Editing a nanobody against a bacteriocin immunity protein

The surface this nanobody covers is a patch of helices and loops on a bacteriocin immunity protein from Erysipelotrichaceae bacterium RD49. It presents acidic, basic, aromatic and aliphatic side chains close together. All structures and binding effects described here are model predictions, and none is an experimental finding.

Target sequence: MNKADKIKAIQKTILGAEKQPGDEVILHDLLEKTGDIKRNYQDYLTTGDLDIELQQIPDADYELCTALLTAILREGYHSMFDNTIRQRAKAGQIRSLLERMVETLQNSKS

Starting nanobody sequence: DVQLQASGGGSVQAGGSLRLSCVASQNIFSTFPSGWYRQVPGSQRERVALILGGRIGYAGSVEGRFTISRDNAKNSIYLQMNNLKPEDSAVYYCRAFDDYSYWGQGTQVTVSS

Modelled complex:
């Protein structure tokens, strides 16, 4: 998927996530479609505390953003039904990740 | 290449029971997180029941009434739905997922009062 198509897919997902906060399926579908599910997401994390890691979003590159979003999805699966993805969405963390992903793609010609 | 086929939906009166089945074309339920989702038109697909490793979980609205099970020899997962309520009416989808999501085609469950 080229950069322009990735940006469009991410922007569509921002709109969908705003309409239905905590929709894990649209987030998984995005990363699957872009090829950005990070099975090794833990290699990108410096702590065992996802709340602390998510404070890095303003300075994150594209790869760290996709690793953090993968970590949120895994947290949601392991919490089973504690609505952790919805809590992250209400805190604005999912929107911040998706917007940062677009920003890094728009600024990355290197 | 991997196909999931869901079945067992239908119409029942409130308080009734249905058993959903999902058969995979390959042995994927032994290794992948797997479960059942449901969708009412105009809403997101909601997670109903999940098997993840050795753990099983349910949405609060169905806990105590629904039971997910897995038969690896038959490449199948099941959802036993007891004491059905009208709010359980939806299209039910089975899913197995990791890097890729495999979805069944959906089976309609309609519960009348």
């Amino acid at each position: 998927m080229n950069k322009a198509d990735k940006i469009k897919a991410i922007q569509k997902t921002i709109l969908g996530a705003e309409k239905q906060p905590g929709d894990e399926v649209i987030l998984h579908d995005l990363l699957e479609k872009t090829g950005d599910i990070k099975r090794n997401y833990q290699d990108y994390l410096t702590t065992g505390d996802l709340d602390i890691e998510l404070q890095q979003i303003p300075d994150a590159d594209y790869e760290l953003c996709t690793a953090l979003l993968t970590a949120i999805l895994r947290e949601g699966y392991h919490s089973m039904f504690d609505n952790t993805i919805r809590q992250r969405a209400k805190a604005g963390q999912i929107r911040s990740l998706l917007e940062r992903m677009v920003e890094t793609l728009q600024n990355s010609k290197s | 290449d991997v196909q999931l086929q869901a079945s067992g939906g239908g119409s029942v009166q409130a308080g009734g029971s249905l058993r959903l089945s999902c058969v995979a074309s390959q042995n994927i339920f032994s290794t992948f997180p797997s479960g059942w989702y449901r969708q009412v038109p105009g809403s997101q697909r909601e997670r109903v029941a999940l098997i993840l490793g050795g753990r099983i979980g349910y949405a609060g609205s169905v806990e105590g009434r629904f039971t997910i099970s897995r038969d690896n020899a038959k490449n199948s997962i099941y959802l036993q739905m007891n004491n059905l309520k009208p709010e359980d009416s939806a299209v039910y989808y089975c899913r197995a997922f990791d890097d890729y999501s495999y979805w069944g085609q959906g089976t309609q469950v309609t519960v009348s009062s």

Residues are numbered sequentially along each chain, without an antibody numbering scheme. The target's helices contribute E24, V25, H28, E32, R74, G76, Y77 and H78, and its loops contribute Q20, D23, I37, R39, M80 and F81. The binder meets them with its framework and two of its variable loops, CDR2 and CDR3. Each mutant carries one edit and is compared with the parent, meaning the best design so far.

With L to R at position 50, in CDR2, the binder is predicted to underperform the parent by a wide margin. The parent's L50 rests against target M80 and F81, while the mutant cannot be placed on the target with confidence. A charged arginine probably suits these two greasy side chains much less well than leucine does.

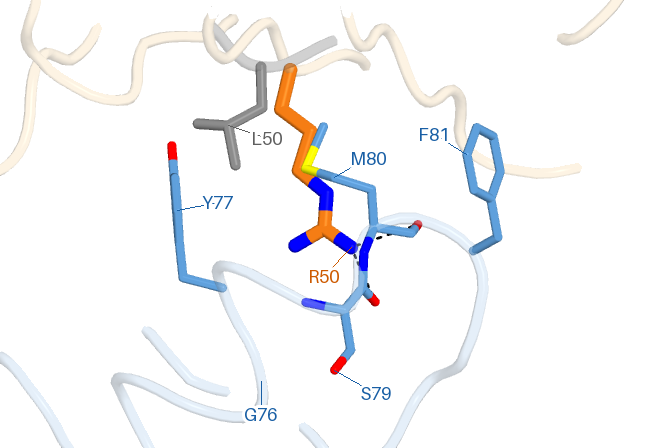
L to R at position 50 near target Y77, M80 and F81, with the old side chain gray, the new one orange and target residues blue. Each close-up shows one of several predicted models, with close polar atoms joined by dashes; the text goes by what most predictions agree on, which may be fewer bonds.

The mutant with D to G at position 98, in CDR3, shows reduced predicted binding. Binder D98 forms a salt bridge with target R74, and its backbone hydrogen-bonds to target H28. The mutant's placement is uncertain, but glycine cannot supply the charge and may also loosen the loop.

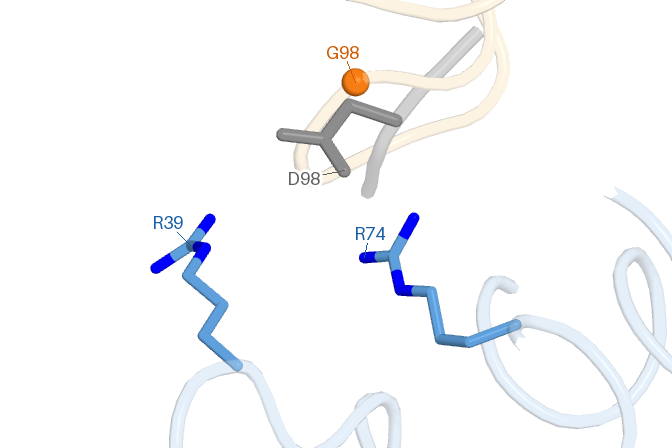
D to G at position 98, with target R39 and R74.

Changing S to F at position 101, in CDR3, is expected to hurt binding. The backbone of binder S101 hydrogen-bonds to target E32. No reliable arrangement emerges for the mutant, so it is only an inference that the bulky ring keeps the loop from approaching as closely.

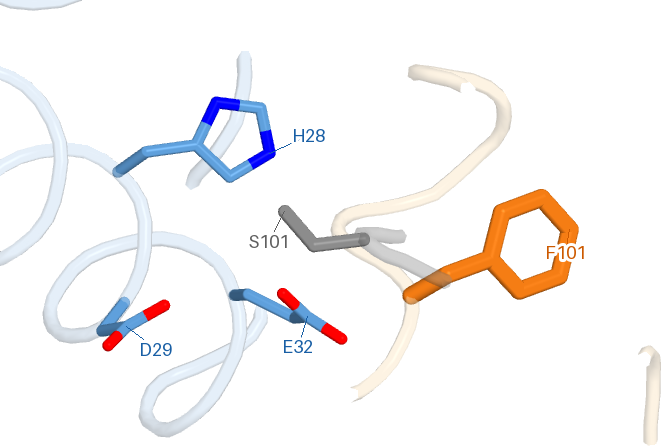
S to F at position 101, laid onto the parent's pose, with target H28, D29 and E32.

Next comes Y to R at position 100, in CDR3, and predicted affinity improves. Both the tyrosine and the arginine lie against target E32. A positive side chain plausibly complements this acidic neighbor, although no salt bridge appears between them. This mutant becomes the parent, carrying R100 forward.

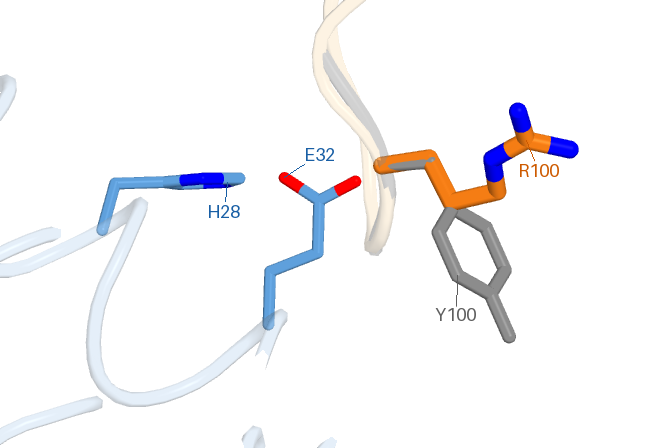
Y to R at position 100, with target H28 and E32.

With R to L at position 95, in CDR3, the modelled binder holds the target far less firmly. Binder R95 makes a salt bridge with target E24, whereas leucine finds no lasting partner. Binder D98 also loses its backbone bond to target H28, and binder R100 leaves target E32 and sits near the like-charged target R39. New contacts from binder R45 to target V25 and from binder R47 to the target G76 backbone evidently do not compensate.

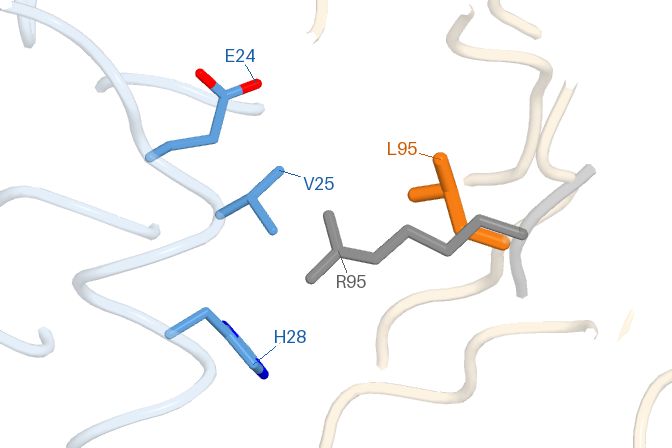
R to L at position 95, with target E24, V25 and H28.

With A to M at position 59, in CDR2, the binder is predicted to roughly match the parent. Alanine and methionine both touch target F81. The longer, flexible side chain seems to fit without adding anything useful, and A59 stays.

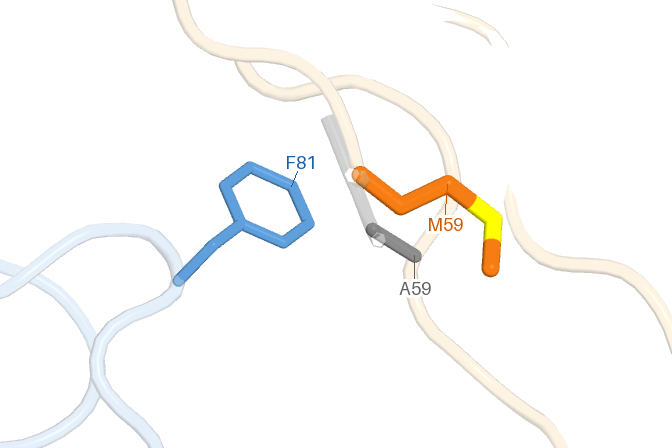
A to M at position 59, with target F81.

The mutant with R to Y at position 55, in CDR2, shows greatly reduced binding in the prediction. Binder R55 hydrogen-bonds to the backbone of target H78 and leans on target M80. The mutant has no dependable docking position. A stiff ring may be unable to do both jobs of arginine, with its flexible stem and hydrogen-bonding tip.

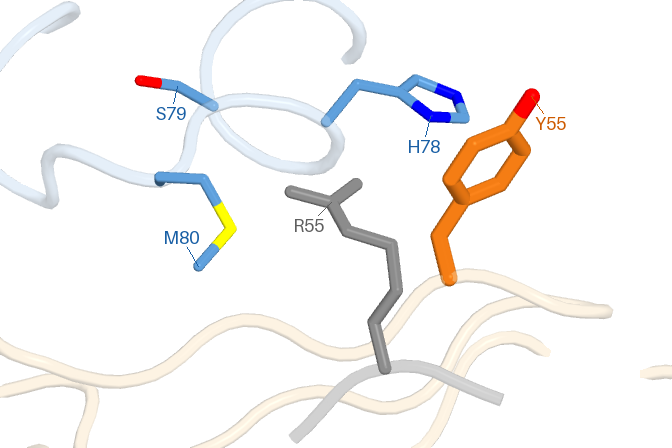
R to Y at position 55, with target H78, S79 and M80.

Changing R to H at position 95 is predicted to hurt binding severely. The salt bridge with target E24 gives way to a contact with target Y77. The backbone bond of binder D98 moves from target H28 to R74, binder F97 also meets R74, and binder R47 bonds to the target G76 backbone. Histidine is shorter than arginine and mostly uncharged, so this result and the leucine result both suggest that E24 needs a positive partner with reach.

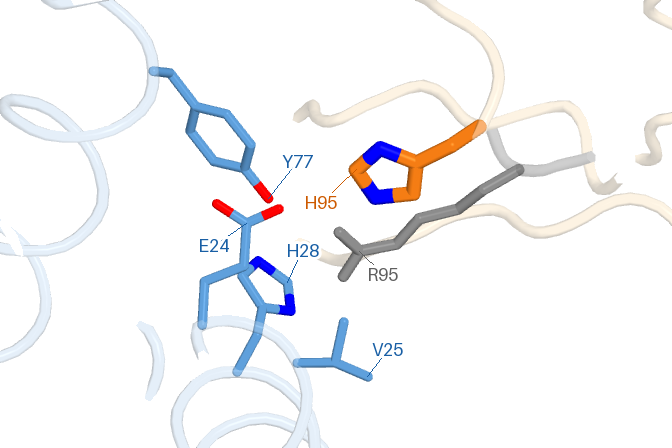
R to H at position 95, with target E24, V25, H28 and Y77.

For F to Y at position 97, in CDR3, computed affinity worsens. Either ring sits against target Y77, but in the mutant the binder's framework residue Y37 no longer nestles against target E24. The added hydroxyl gains no partner on the target and may nudge the surrounding fit.

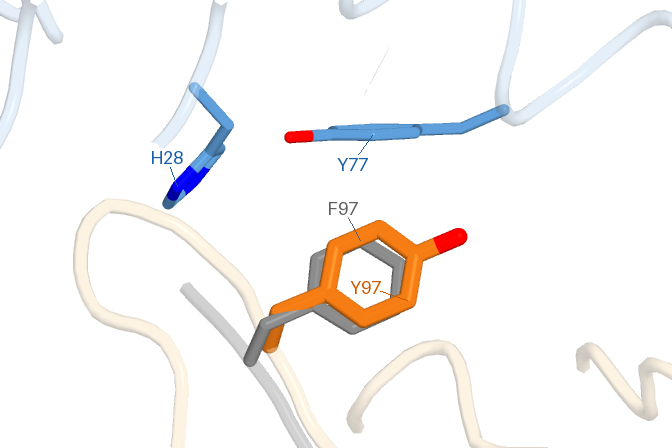
F to Y at position 97, with target H28 and Y77.

With L to D at position 52, in CDR2, the binder is expected to hold the target less firmly. Leucine fits against target Y77, H78 and M80, while aspartate only grazes target R74 and H78. Binder R47 gains a bond to the target G76 backbone and binder R55 settles against H78, but the loss of nonpolar packing probably outweighs these gains.

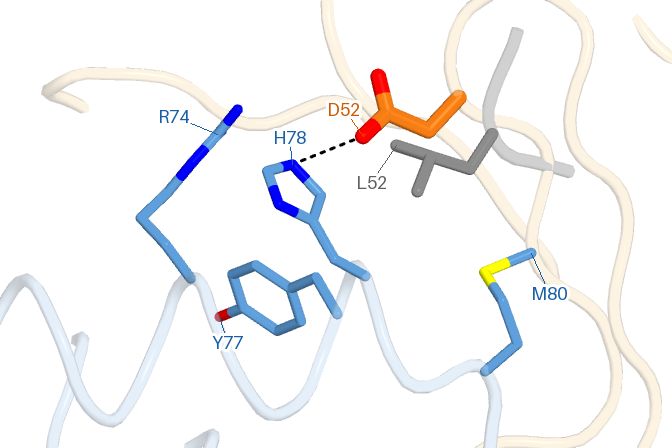
L to D at position 52, with target R74, Y77, H78 and M80.

With L to K at position 52, the binder is predicted to fall far short of the parent. Lysine merely brushes target H78. Binder R55 loses its bond to the H78 backbone, binder A59 leaves target F81, and binder Y37 stops resting against target E24. Since both signs of charge do worse than leucine, this site appears to prefer a hydrophobic side chain.

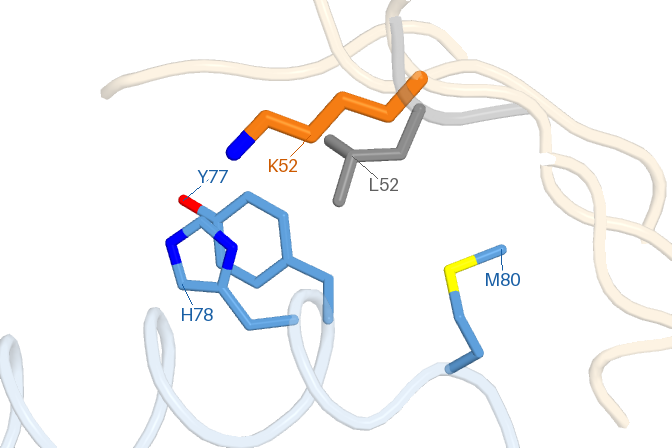
L to K at position 52, with target Y77, H78 and M80.

The mutant with Y to F at position 58, in CDR2, shows weaker predicted binding. Both rings make only glancing contact with target F81, and binder R95 even gains a hydrogen bond to target H28. These contacts do not explain the decline.

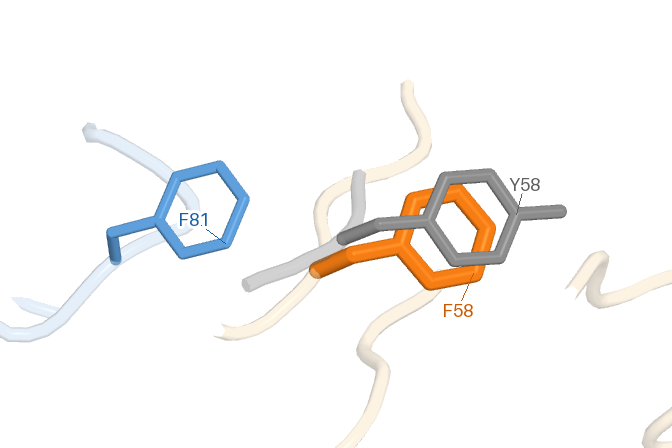
Y to F at position 58, with target F81.

Changing R to G at position 100 is computed to hurt binding greatly. Glycine removes the side chain that lies against target E32, and the mutant's position on the target becomes uncertain. Tyrosine and arginine both reach E32, which suggests that a substantial side chain matters here, perhaps also to steady the loop.

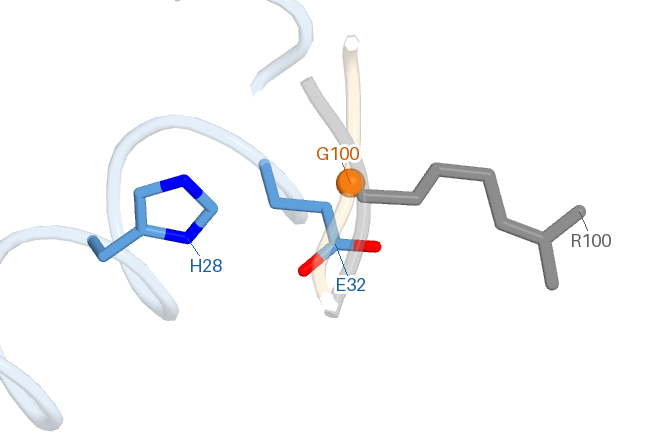
R to G at position 100, with target H28 and E32.

For Y to W at position 58, predicted affinity drops sharply. Tyrosine skims target F81, and the larger tryptophan skims both M80 and F81. Binder Y37 loses contact with target V25, while binder R47 gains a bond to the target G76 backbone. With so little direct contact, the preference for tyrosine over both other rings may reflect a role in the binder's own structure.

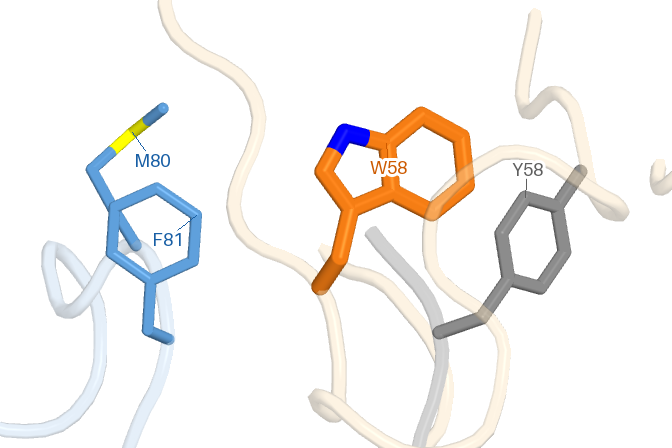
Y to W at position 58, with target M80 and F81.

With S to V at position 101, the modelled binder grips the target much less firmly. In the current parent, S101 hydrogen-bonds to target H28 as well as making its backbone bond to target E32. The mutant cannot be docked with any certainty. Valine, like phenylalanine, is bulkier than serine and lacks its hydroxyl, so a small polar residue seems to suit this spot.

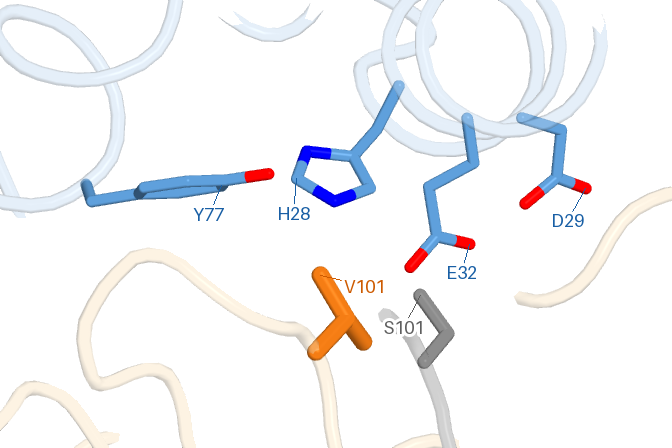
S to V at position 101, with target H28, D29, E32 and Y77.

With A to V at position 59, the binder is predicted to underperform the parent. Valine does not maintain alanine's contact with target F81, and binder R47 loses its salt bridge with target E24. Methionine is tolerated here, so branching close to the backbone is a likelier cause than size alone.

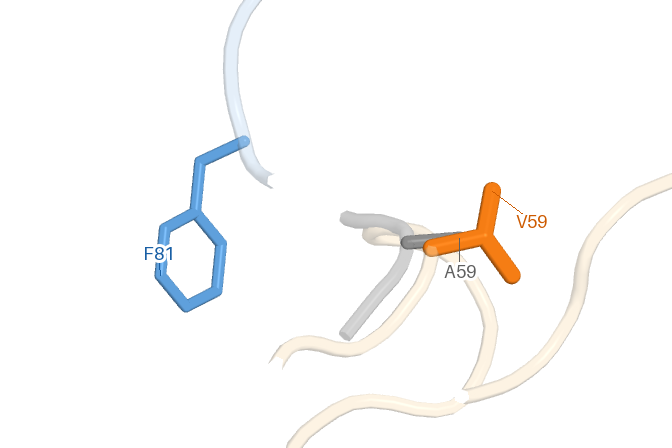
A to V at position 59, with target F81.

The mutant with S to T at position 34, in CDR1, shows greatly improved predicted binding. Neither residue makes sustained contact with the target. The visible difference is that binder R47 now fits snugly against target E24, its salt bridge partner. The extra methyl group may shape the binding face from within, but the contacts hardly account for so large a gain. This mutant becomes the parent.

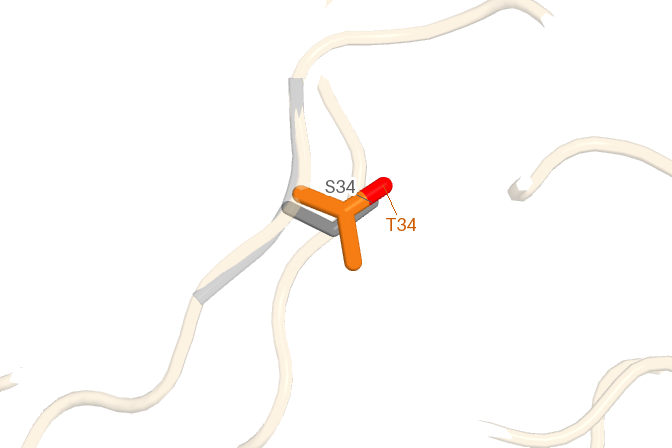
S to T at position 34, with no target residue close enough to be drawn.

The best design overall combines Y to R at position 100 with S to T at position 34. It is predicted to bind far better than the starting nanobody, though confidence in its modelled interface is only moderate.

Final nanobody sequence: DVQLQASGGGSVQAGGSLRLSCVASQNIFSTFPTGWYRQVPGSQRERVALILGGRIGYAGSVEGRFTISRDNAKNSIYLQMNNLKPEDSAVYYCRAFDDRSYWGQGTQVTVSS

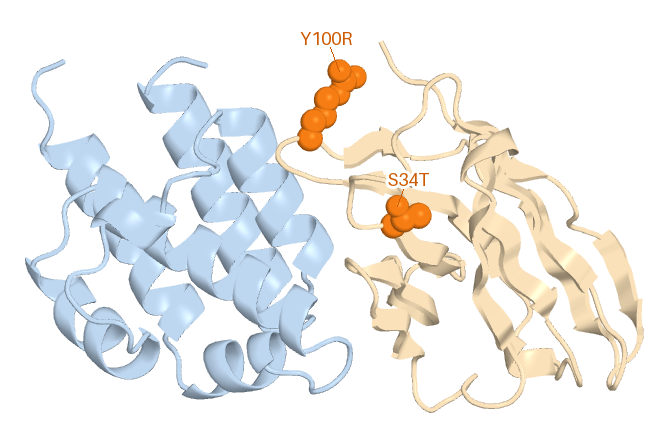
The whole final complex, with the target pale blue, the binder pale orange and the side chains that differ from the start as orange spheres.

Against this target, the predictions favor matching charges on one part of the surface. Target E24 is best served by arginine at binder position 95, alongside framework R47 and Y37. Binder D98 pairs with target R39 and R74, and binder D99 also pairs with R39, although positions 37, 47 and 99 are untested by any edit. Near target H28 and E32, the preferred residues are a long, positive arginine at binder position 100 and a small, polar serine at 101.

Over target Y77, H78, M80 and F81, the predictions favor nonpolar packing: leucine at binder positions 50 and 52, phenylalanine at 97, and alanine or methionine at 59, with arginine at 55 reaching the H78 backbone. At or beyond the edge of the interface they favor tyrosine at 58 and threonine at 34. They advise against charges at 50 and 52, glycine at 98 and 100, larger hydrophobic residues at 101, valine at 59, tyrosine at 55 and 97, and giving up the arginine at 95.